Scientist: How does a small helical protein grip a surface where greasy proline, leucine and methionine side chains lie among hydrogen-bonding groups and charges? That is the problem at this site on the YubB ferredoxin-like domain-containing protein from Bastillevirinae.

The target sequence is: MGNYTGLRMKVYVKPEYRDLIKKVHEYDMEDWEDFVPEYPFLAAFAHKDRNTFIPHGSICYMPESWASWDDDTHVKTIHNGFEHSFNEKTGYWTFTCSLKNYEGEIGIFLESVASQIVQPLMPQYIEVLYEEWTSGKLYEIDTNGEIGIVGYKDYEEDF

The starting minibinder, 72 residues long, is: MEYTEEEVEFPAANLIRRFEALGIEISEEEKEIIREIFAEHRSPEFQRAVEELSDEELRQIAAFIKATAAAA

A model of the two together, with the target as the first chain:
């Protein structure tokens, strides 16, 4: 039985990477590797077979993550505030996803991709949670582009 | 989640006033981006974090807002 690791983010994308993230956000993106010629810094992450699971992997393995479907409007609502959304006006990018992180794909994404594209000093929420943990690790990318753990979020609901 | 003037218009106006006090002119398009950012983060905690920003941090954020507007 494989274990999943979830990643969810609310970040502002630097203006120079807005076009990249618009394409990555699109539901029919094929592969991050398609963007490596224009964005060589993606290479370490883009060579991973499961690269498209960020951001498009299943939402089922993050706490408080569930979706409803409205048959009347054909709208899918993700009820944890991490809707798969990109605001092209501001660069605000949100998503939640999960993948089997056996090759360290999430760490490589955070260190080589997020560290480059996330705008410092703007609001950030970056959480990683291995399926068997009871606390998610909270990360932040600082003004030097370095990623670090800044906290933990506990998910105990009952006594 | 409900939207109110206190969540967006008031804090956006306050931030714009602080930019202007630093001599940074904010265009109408840039003001709309600021309002959109507060609409994305409607919380008292976010408003307090913005109030605690230093002058240097404000200059960096203004540069981001201007670059974002120019890229549109």
């Amino acid at each position: 039985m494989g274990n999943y690791t979830g990643l969810r983010m609310k970040v502002y994308v630097k203006p120079e990477y807005r076009d990249l993230i618009k394409k990555v956000h699109e539901y029919d993106m094929e592969d991050w590797e398609d963007f490596v010629p224009e964005y060589p810094f993606l290479a370490a992450f883009a060579h991973k077979d499961r690269n498209t699971f960020i951001p498009h992997g299943s939402i089922c393995y993050m706490p408080e993550s569930w979706a409803s479907w409205d048959d009347d409007t054909h709208v899918k609502t993700i009820h944890n505030g991490f809707e798969h959304s990109f605001n092209e006006k501001t660069g605000y990018w949100t998503f939640t996803c999960s993948l089997k992180n056996y090759e360290g794909e999430i760490g490589i994404f955070l260190e080589s991709v997020a560290s480059q594209i996330v705008q410092p000093l703007m609001p950030q929420y970056i959480e990683v949670l291995y399926e068997e943990w009871t606390s998610g690790k909270l990360y932040e990318i600082d003004t030097n582009g370095e990623i670090g753990i800044v906290g933990y979020k506990d998910y105990e609901e009952d006594f | 989640m409900e939207y109110t003037e206190e969540e967006v218009e008031f804090p956006a106006a306050n931030l714009i006033r602080r930019f202007e006090a630093l001599g940074i002119e904010i265009s109408e398009e840039e003001k709309e981006i600021i309002r959109e950012i507060f609409a994305e983060h409607r919380s008292p905690e976010f408003q307090r974090a913005v109030e605690e920003l230093s002058d240097e941090e404000l200059r960096q954020i203004a540069a981001f807002i201007k670059a974002t507007a120019a890229a549109a």

Colleague: It mainly uses two helices. Helix 2 faces target Tyr12, Asn87, Thr90 and Tyr92, while helix 4 lies across target Tyr12, Pro15, Gln119, Leu121 and Met122. All structures and binding effects here are predicted by computer, not measured in a laboratory. Each variant is built on and compared with the incumbent, the best design so far.

Scientist: What happens with E25P, in a binder loop?

Colleague: It comes out about level in the prediction and is not kept. Neither glutamate nor proline makes steady contact with the target from there.

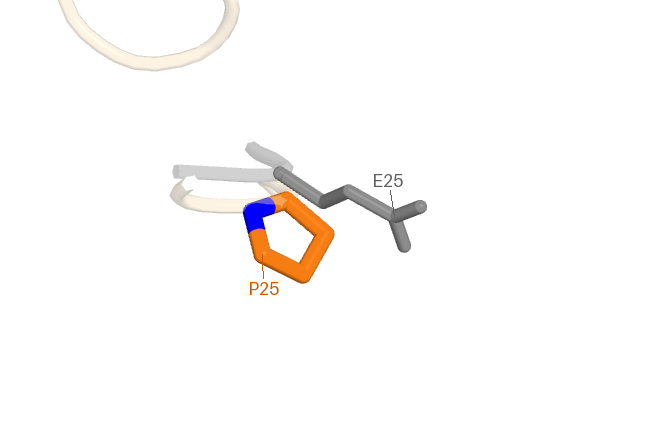
E25P has no target residue near enough to draw; close-ups show the old side chain in gray, the new in orange and any target residues in blue. In every panel, a dashed line is a polar contact in that particular model; the description keeps to bonds found in a majority of the models.

Scientist: And F64H, on helix 4?

Colleague: That comes out far behind. Binder Phe64 rests against target Tyr12, Pro15, Gln119 and Met122. Histidine loses Pro15, though it hydrogen-bonds to Gln119 and makes a backbone hydrogen bond with Tyr12. The binder shifts: its Ile37 leaves target Tyr12 and Met122, and its Glu40 loses a hydrogen bond to Tyr12. A smaller, polar ring seems a poor match for this largely nonpolar patch.

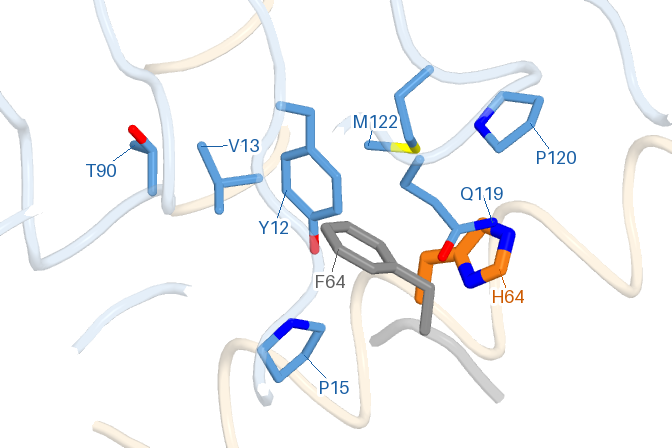
F64H is shown with target residues including Tyr12, Pro15, Gln119 and Met122.

Scientist: What about F64T?

Colleague: The prediction puts it far behind too. Threonine reaches target Tyr12 and Met122 but not Pro15 or Gln119. The binder again shifts, with the same losses at its Ile37 and Glu40. This short, branched side chain probably cannot fill the ring's space.

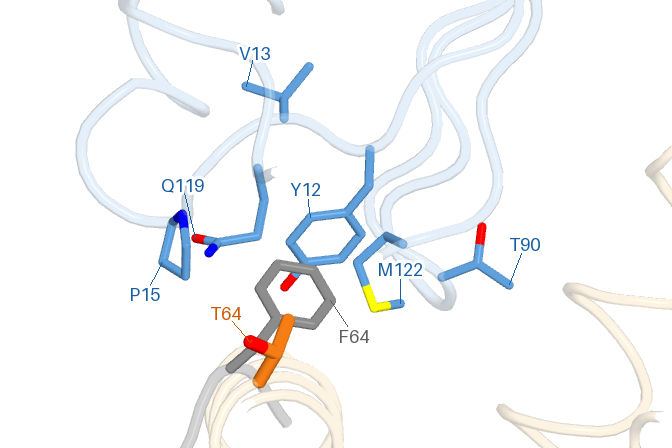
F64T appears among target residues including Tyr12, Pro15 and Met122.

Scientist: How do E40N on helix 2 and E57Q and A71G on helix 4 fare together?

Colleague: They come out behind. Binder Glu40 hydrogen-bonds to target Tyr12, Asn87 and Thr90, whereas the shorter Asn40 only leans on Tyr92. Binder Gln57 still touches target Leu121, and Gly71 preserves a backbone hydrogen bond to target Arg18. The lost glutamate network is the likeliest cause, although no edit is isolated.

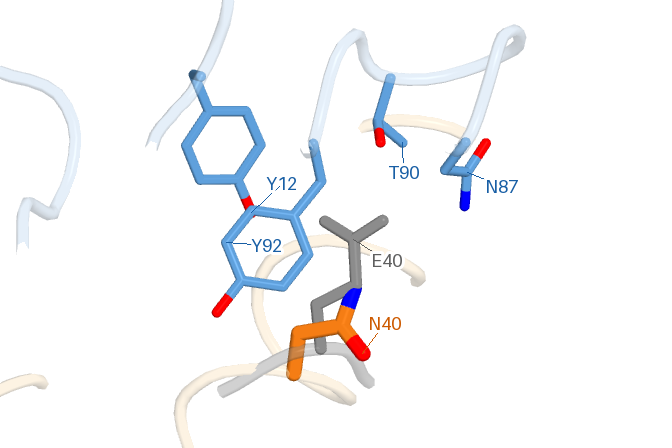
E40N is drawn with target Tyr12, Asn87, Thr90 and Tyr92.

Scientist: Where does F64L land?

Colleague: Far behind in the prediction. Leucine stays against target Gln119 and Met122, but loses Pro15 and meets Tyr12 only through a backbone hydrogen bond. The binder moves, and its Ile37 and Glu40 again lose Tyr12. Hydrophobicity alone seems insufficient without phenylalanine's broad, flat face.

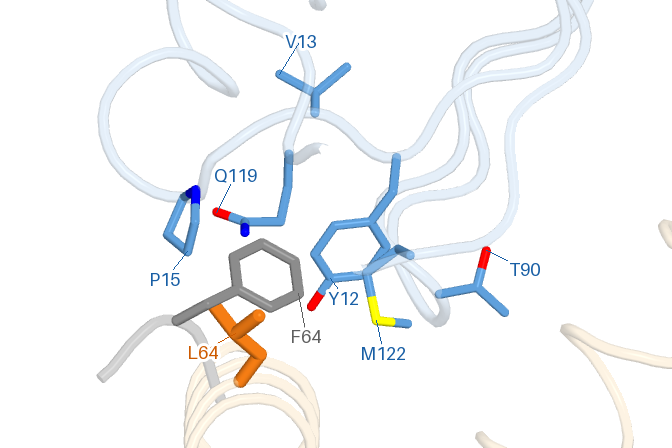
F64L is shown near target Tyr12, Pro15, Gln119 and Met122.

Scientist: What does E36Y do on helix 2?

Colleague: This variant comes out behind. Binder Glu36 hydrogen-bonds to target Asn87 and touches Thr90. Tyrosine keeps Thr90 but trades the Asn87 bond for packing and a hydrogen bond with target Lys89. A carboxylate may better suit a spot beside an amide and a positive charge.

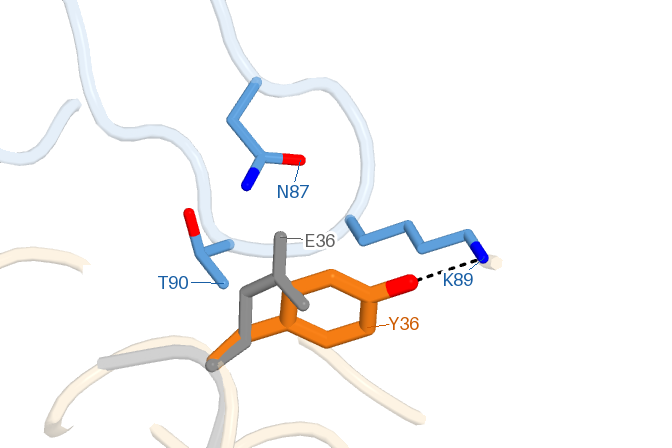
E36Y appears beside target Asn87, Lys89 and Thr90.

Scientist: And E40K?

Colleague: It comes out far behind, and the binder cannot be placed reliably, so its new contacts are unknown. Glutamate can accept hydrogen bonds from target Tyr12, Asn87 and Thr90. Lysine's charged amine cannot, which plausibly undoes that network.

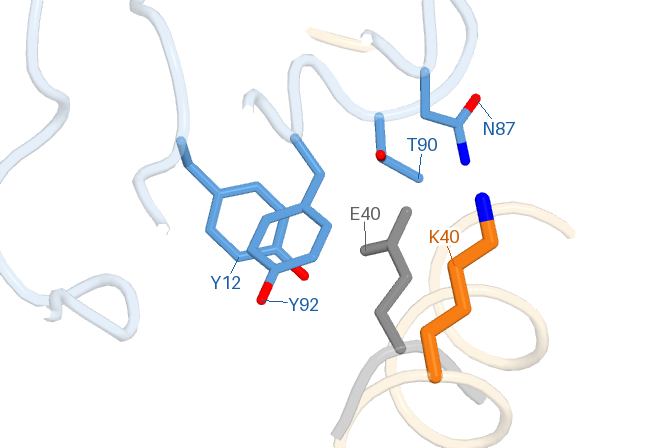
E40K is overlaid on the incumbent's pose, with target Tyr12, Asn87, Thr90 and Tyr92.

Scientist: What comes of T68S, on helix 4?

Colleague: It comes out ahead in the prediction and becomes the incumbent. Binder Thr68 lies against target Thr90; serine, lacking the methyl group, instead hydrogen-bonds to target Arg18. Binder Glu36 gains a salt bridge with target Lys89 while leaving Thr90. Binder Ile61 loses target Met122, and binder Ala71 loses its bond to Arg18. The new polar pairings apparently outweigh those losses.

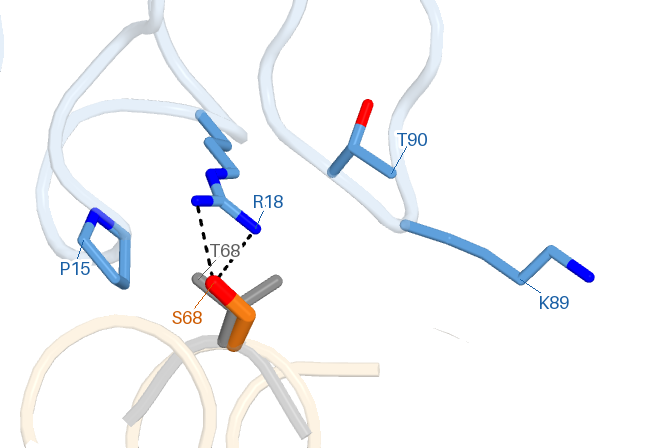
T68S is drawn with target Pro15, Arg18, Lys89 and Thr90.

Scientist: With that serine in place, how does F64D do?

Colleague: It falls far behind. Aspartate still touches target Tyr12 and Pro15 and hydrogen-bonds to Gln119, but gives up Met122. The binder shifts, pulling its Ile37 and Glu40 from Tyr12. Burying a small charged group in place of the ring is probably costly.

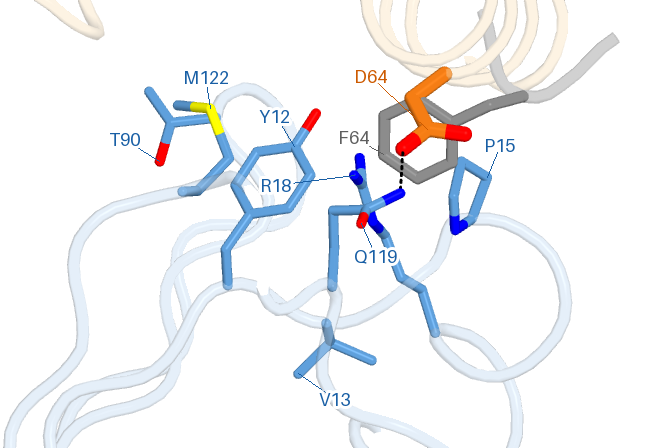
F64D is shown among target residues including Tyr12, Pro15, Gln119 and Met122.

Scientist: What about E29R on helix 2, with the loop edits H41N and A72Q?

Colleague: Together they come out far behind, with no dependable placement on the target. In the incumbent, binder His41 hydrogen-bonds to target Tyr12 and nestles against Tyr12, Tyr92 and Pro123, while binder Glu29 and Ala72 have no lasting contacts. No single edit can be blamed from this variant.

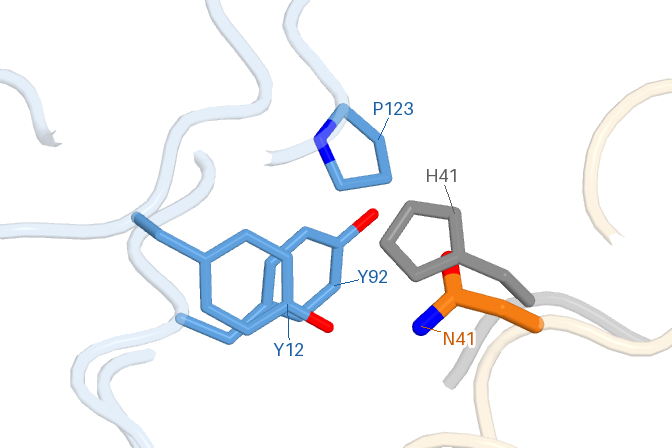
H41N is overlaid on the incumbent's pose, with target Tyr12, Tyr92 and Pro123.

Scientist: And E29R alone?

Colleague: Behind in the prediction, though less severely than the combination. Neither glutamate nor arginine steadily touches the target, so the contacts do not explain the cost of this charge reversal.

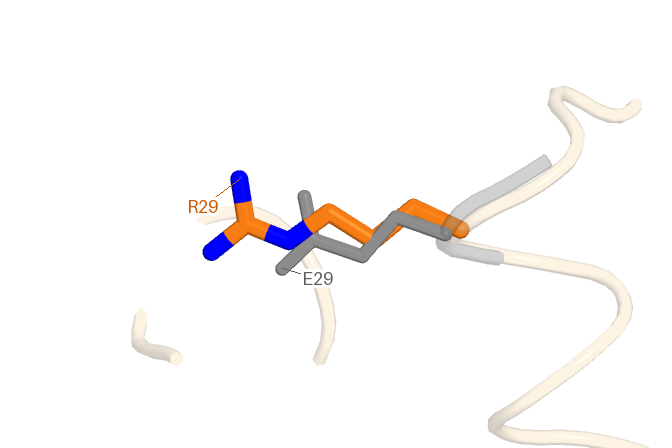
E29R is shown with no target residue within drawing distance.

Scientist: Suppose H41N and A72Q come with A71L, at the end of helix 4?

Colleague: That set comes out ahead, and all three edits enter the incumbent. Binder Asn41 keeps the hydrogen bond to target Tyr12 and the contact with Pro123, but loses histidine's packing against the tyrosines. Binder Leu71 settles on target Pro15, which alanine only grazes, and binder Gln72 reaches target Lys89. Covering the nonpolar proline ring may help, but the credit cannot be divided. Evidently H41N and A72Q are tolerated in this company.

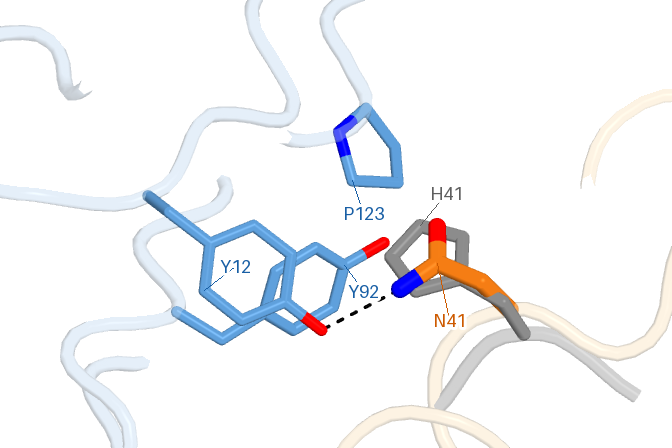
H41N appears with target Tyr12, Tyr92 and Pro123.

Scientist: How does L53Y fare, in the loop before helix 4?

Colleague: It is roughly level, so leucine stays. Binder Leu53 has no steady target contact, while tyrosine lies against target Leu121 and hydrogen-bonds to its backbone. Added contacts need not improve predicted binding, perhaps because a new hydrogen bond merely replaces one with water.

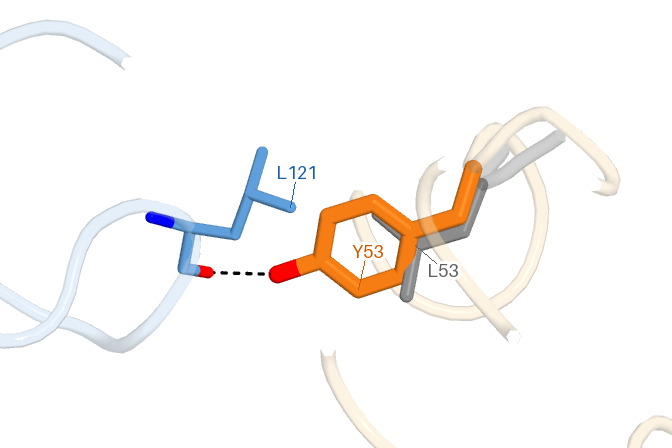
L53Y is drawn beside target Leu121.

Scientist: And A49M, on helix 3?

Colleague: The prediction is essentially unchanged, and the incumbent stands. Alanine makes no regular contact and methionine only brushes target Leu121, probably burying too little surface to matter.

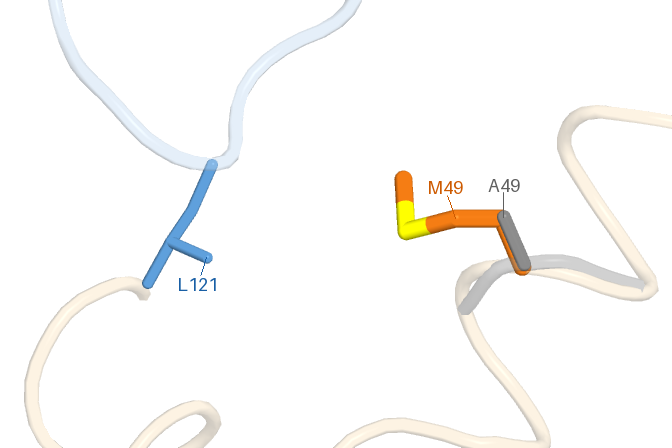
A49M is shown near target Leu121.

Scientist: What happens when E40A and F64D join E45R, on helix 3?

Colleague: The variant comes out far behind. Binder Ala40 loses the glutamate's network and makes only a backbone hydrogen bond with target Lys10. Binder Asp64 lacks the ring's contacts with target Met122 and with Arg18, which Phe64 also reaches in this incumbent. Position 45, previously out of contact, just skims target Gln124. The binder shifts and its Leu71 leaves target Pro15. Losing both Glu40 and Phe64 is the probable cause.

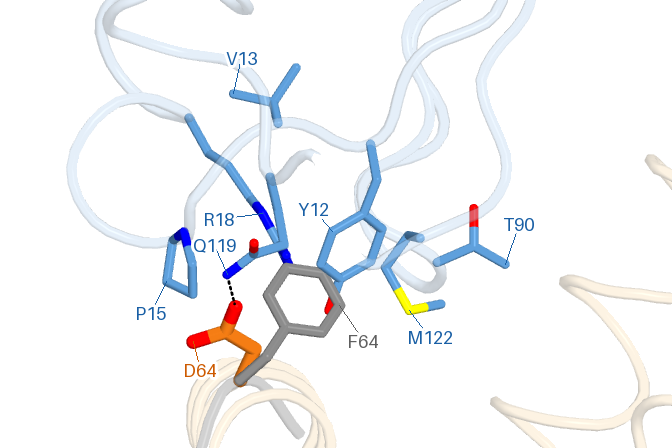
F64D appears with target residues including Tyr12, Pro15, Arg18 and Met122.

Scientist: What about Q60F, on helix 4?

Colleague: In the prediction it lands far behind. Binder Gln60 rests on target Leu121; phenylalanine keeps that contact and adds Pro120. A ring beside nonpolar residues looks reasonable, and the contacts do not explain so large a setback.

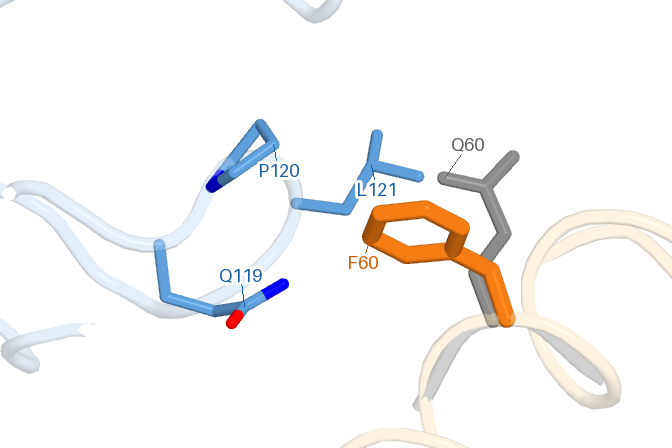
Q60F is shown with target Gln119, Pro120 and Leu121, the old binder overlaid on the new pose.

Scientist: How do E36D, E45R and A49M do together?

Colleague: They come out about even and are not carried forward. Binder Asp36 retains the salt bridge to target Lys89, but loses glutamate's hydrogen bond to Asn87 and its packing against Lys89 and Thr90. Binder Arg45 and Met49 scarcely reach target Glu140 and Leu121, respectively, while binder Glu40 gains packing against target Tyr12. Charge may matter more than length at position 36, though the other edits could mask a cost.

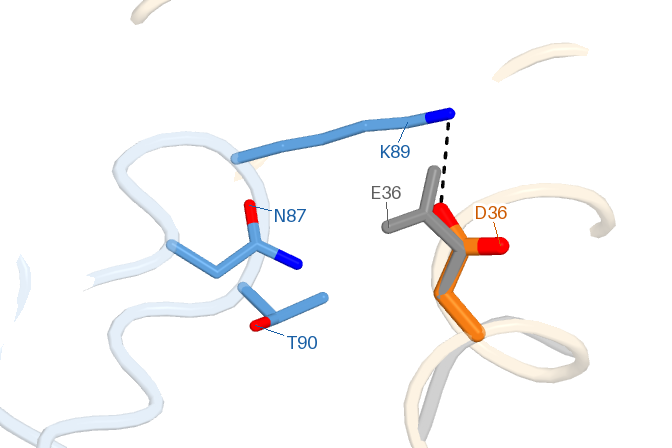
E36D is drawn with target Asn87, Lys89 and Thr90.

Scientist: And E29R with L53Y and F64D?

Colleague: That combination comes out behind. Binder Arg29 stays clear of the target, and binder Tyr53 again touches target Leu121 and bonds to its backbone. Binder Asp64 hydrogen-bonds to target Gln119 but loses Arg18 and Met122, while binder Ile37, Glu40 and Asn41 lose their links to target Tyr12. The setback is milder than in other F64D variants, but nothing isolates the tyrosine as the reason.

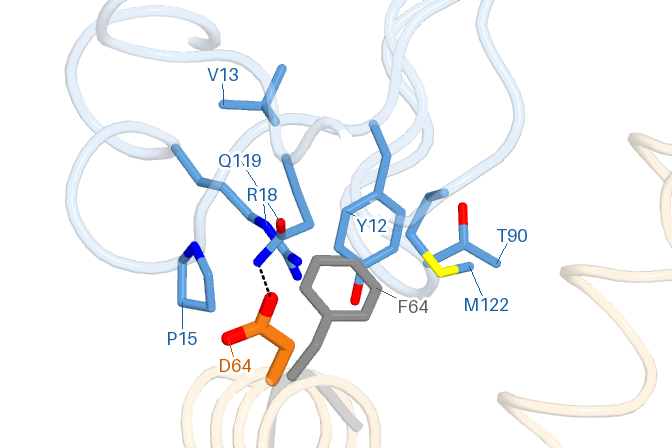
F64D is shown near target Tyr12, Pro15, Arg18, Gln119 and Met122.

Scientist: What does L71F do?

Colleague: It roughly ties in the prediction, so leucine remains. Phenylalanine keeps target Pro15 and extends to Arg18 and Asp19, and binder Gln72 gains a hydrogen bond to the backbone of target Lys89. Leucine may already cover the useful nonpolar surface.

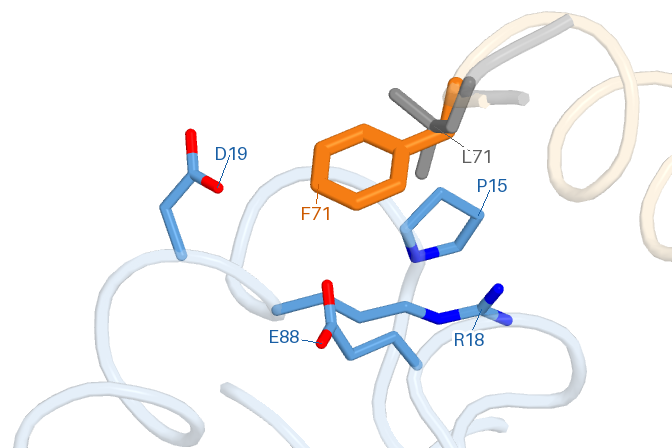
L71F appears with target Pro15, Arg18, Asp19 and Glu88.

Scientist: Which design is best overall?

Colleague: The incumbent carrying H41N, T68S, A71L and A72Q. It comes out far ahead of the start in the prediction, with a confidently modelled interface.

Its sequence is: MEYTEEEVEFPAANLIRRFEALGIEISEEEKEIIREIFAENRSPEFQRAVEELSDEELRQIAAFIKASAALQ

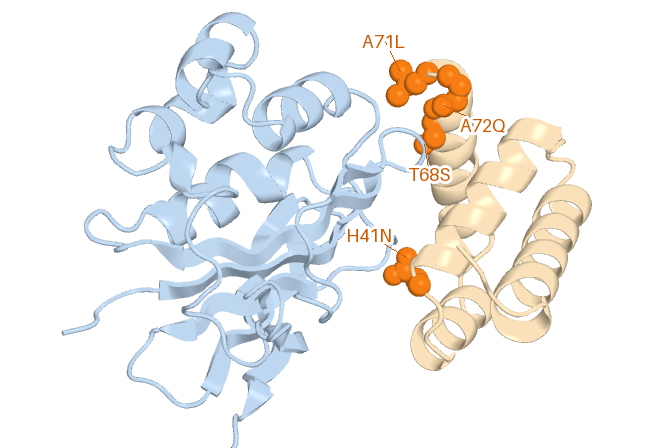
The whole final complex shows the target in pale blue and the binder in pale orange, with side chains that differ from the start as orange spheres.

Scientist: So what does this target want from a binder?

Colleague: The predictions favor two anchors around target Tyr12. One is a large, nonpolar aromatic ring at binder position 64, spanning target Pro15 to Met122. The other is glutamate at binder position 40, with the reach to hydrogen-bond to target Tyr12, Asn87 and Thr90. Binder Ile37 lies against the same tyrosine, and either histidine or asparagine at position 41 can hydrogen-bond to it.

Around that core, they favor an acid at binder position 36 near target Lys89, and serine at 68 facing target Arg18. Leucine at 71 over target Pro15 belongs to a favorable set of edits, and phenylalanine does about as well there.

They disfavor smaller or polar replacements for binder Phe64, shortening Glu40 or reversing its charge, tyrosine at 36, phenylalanine at 60 and arginine at 29. Extra contacts at the rim, around target Leu121, bring no predicted gain on their own, so the modelled priority is to preserve the arrangement around target Tyr12.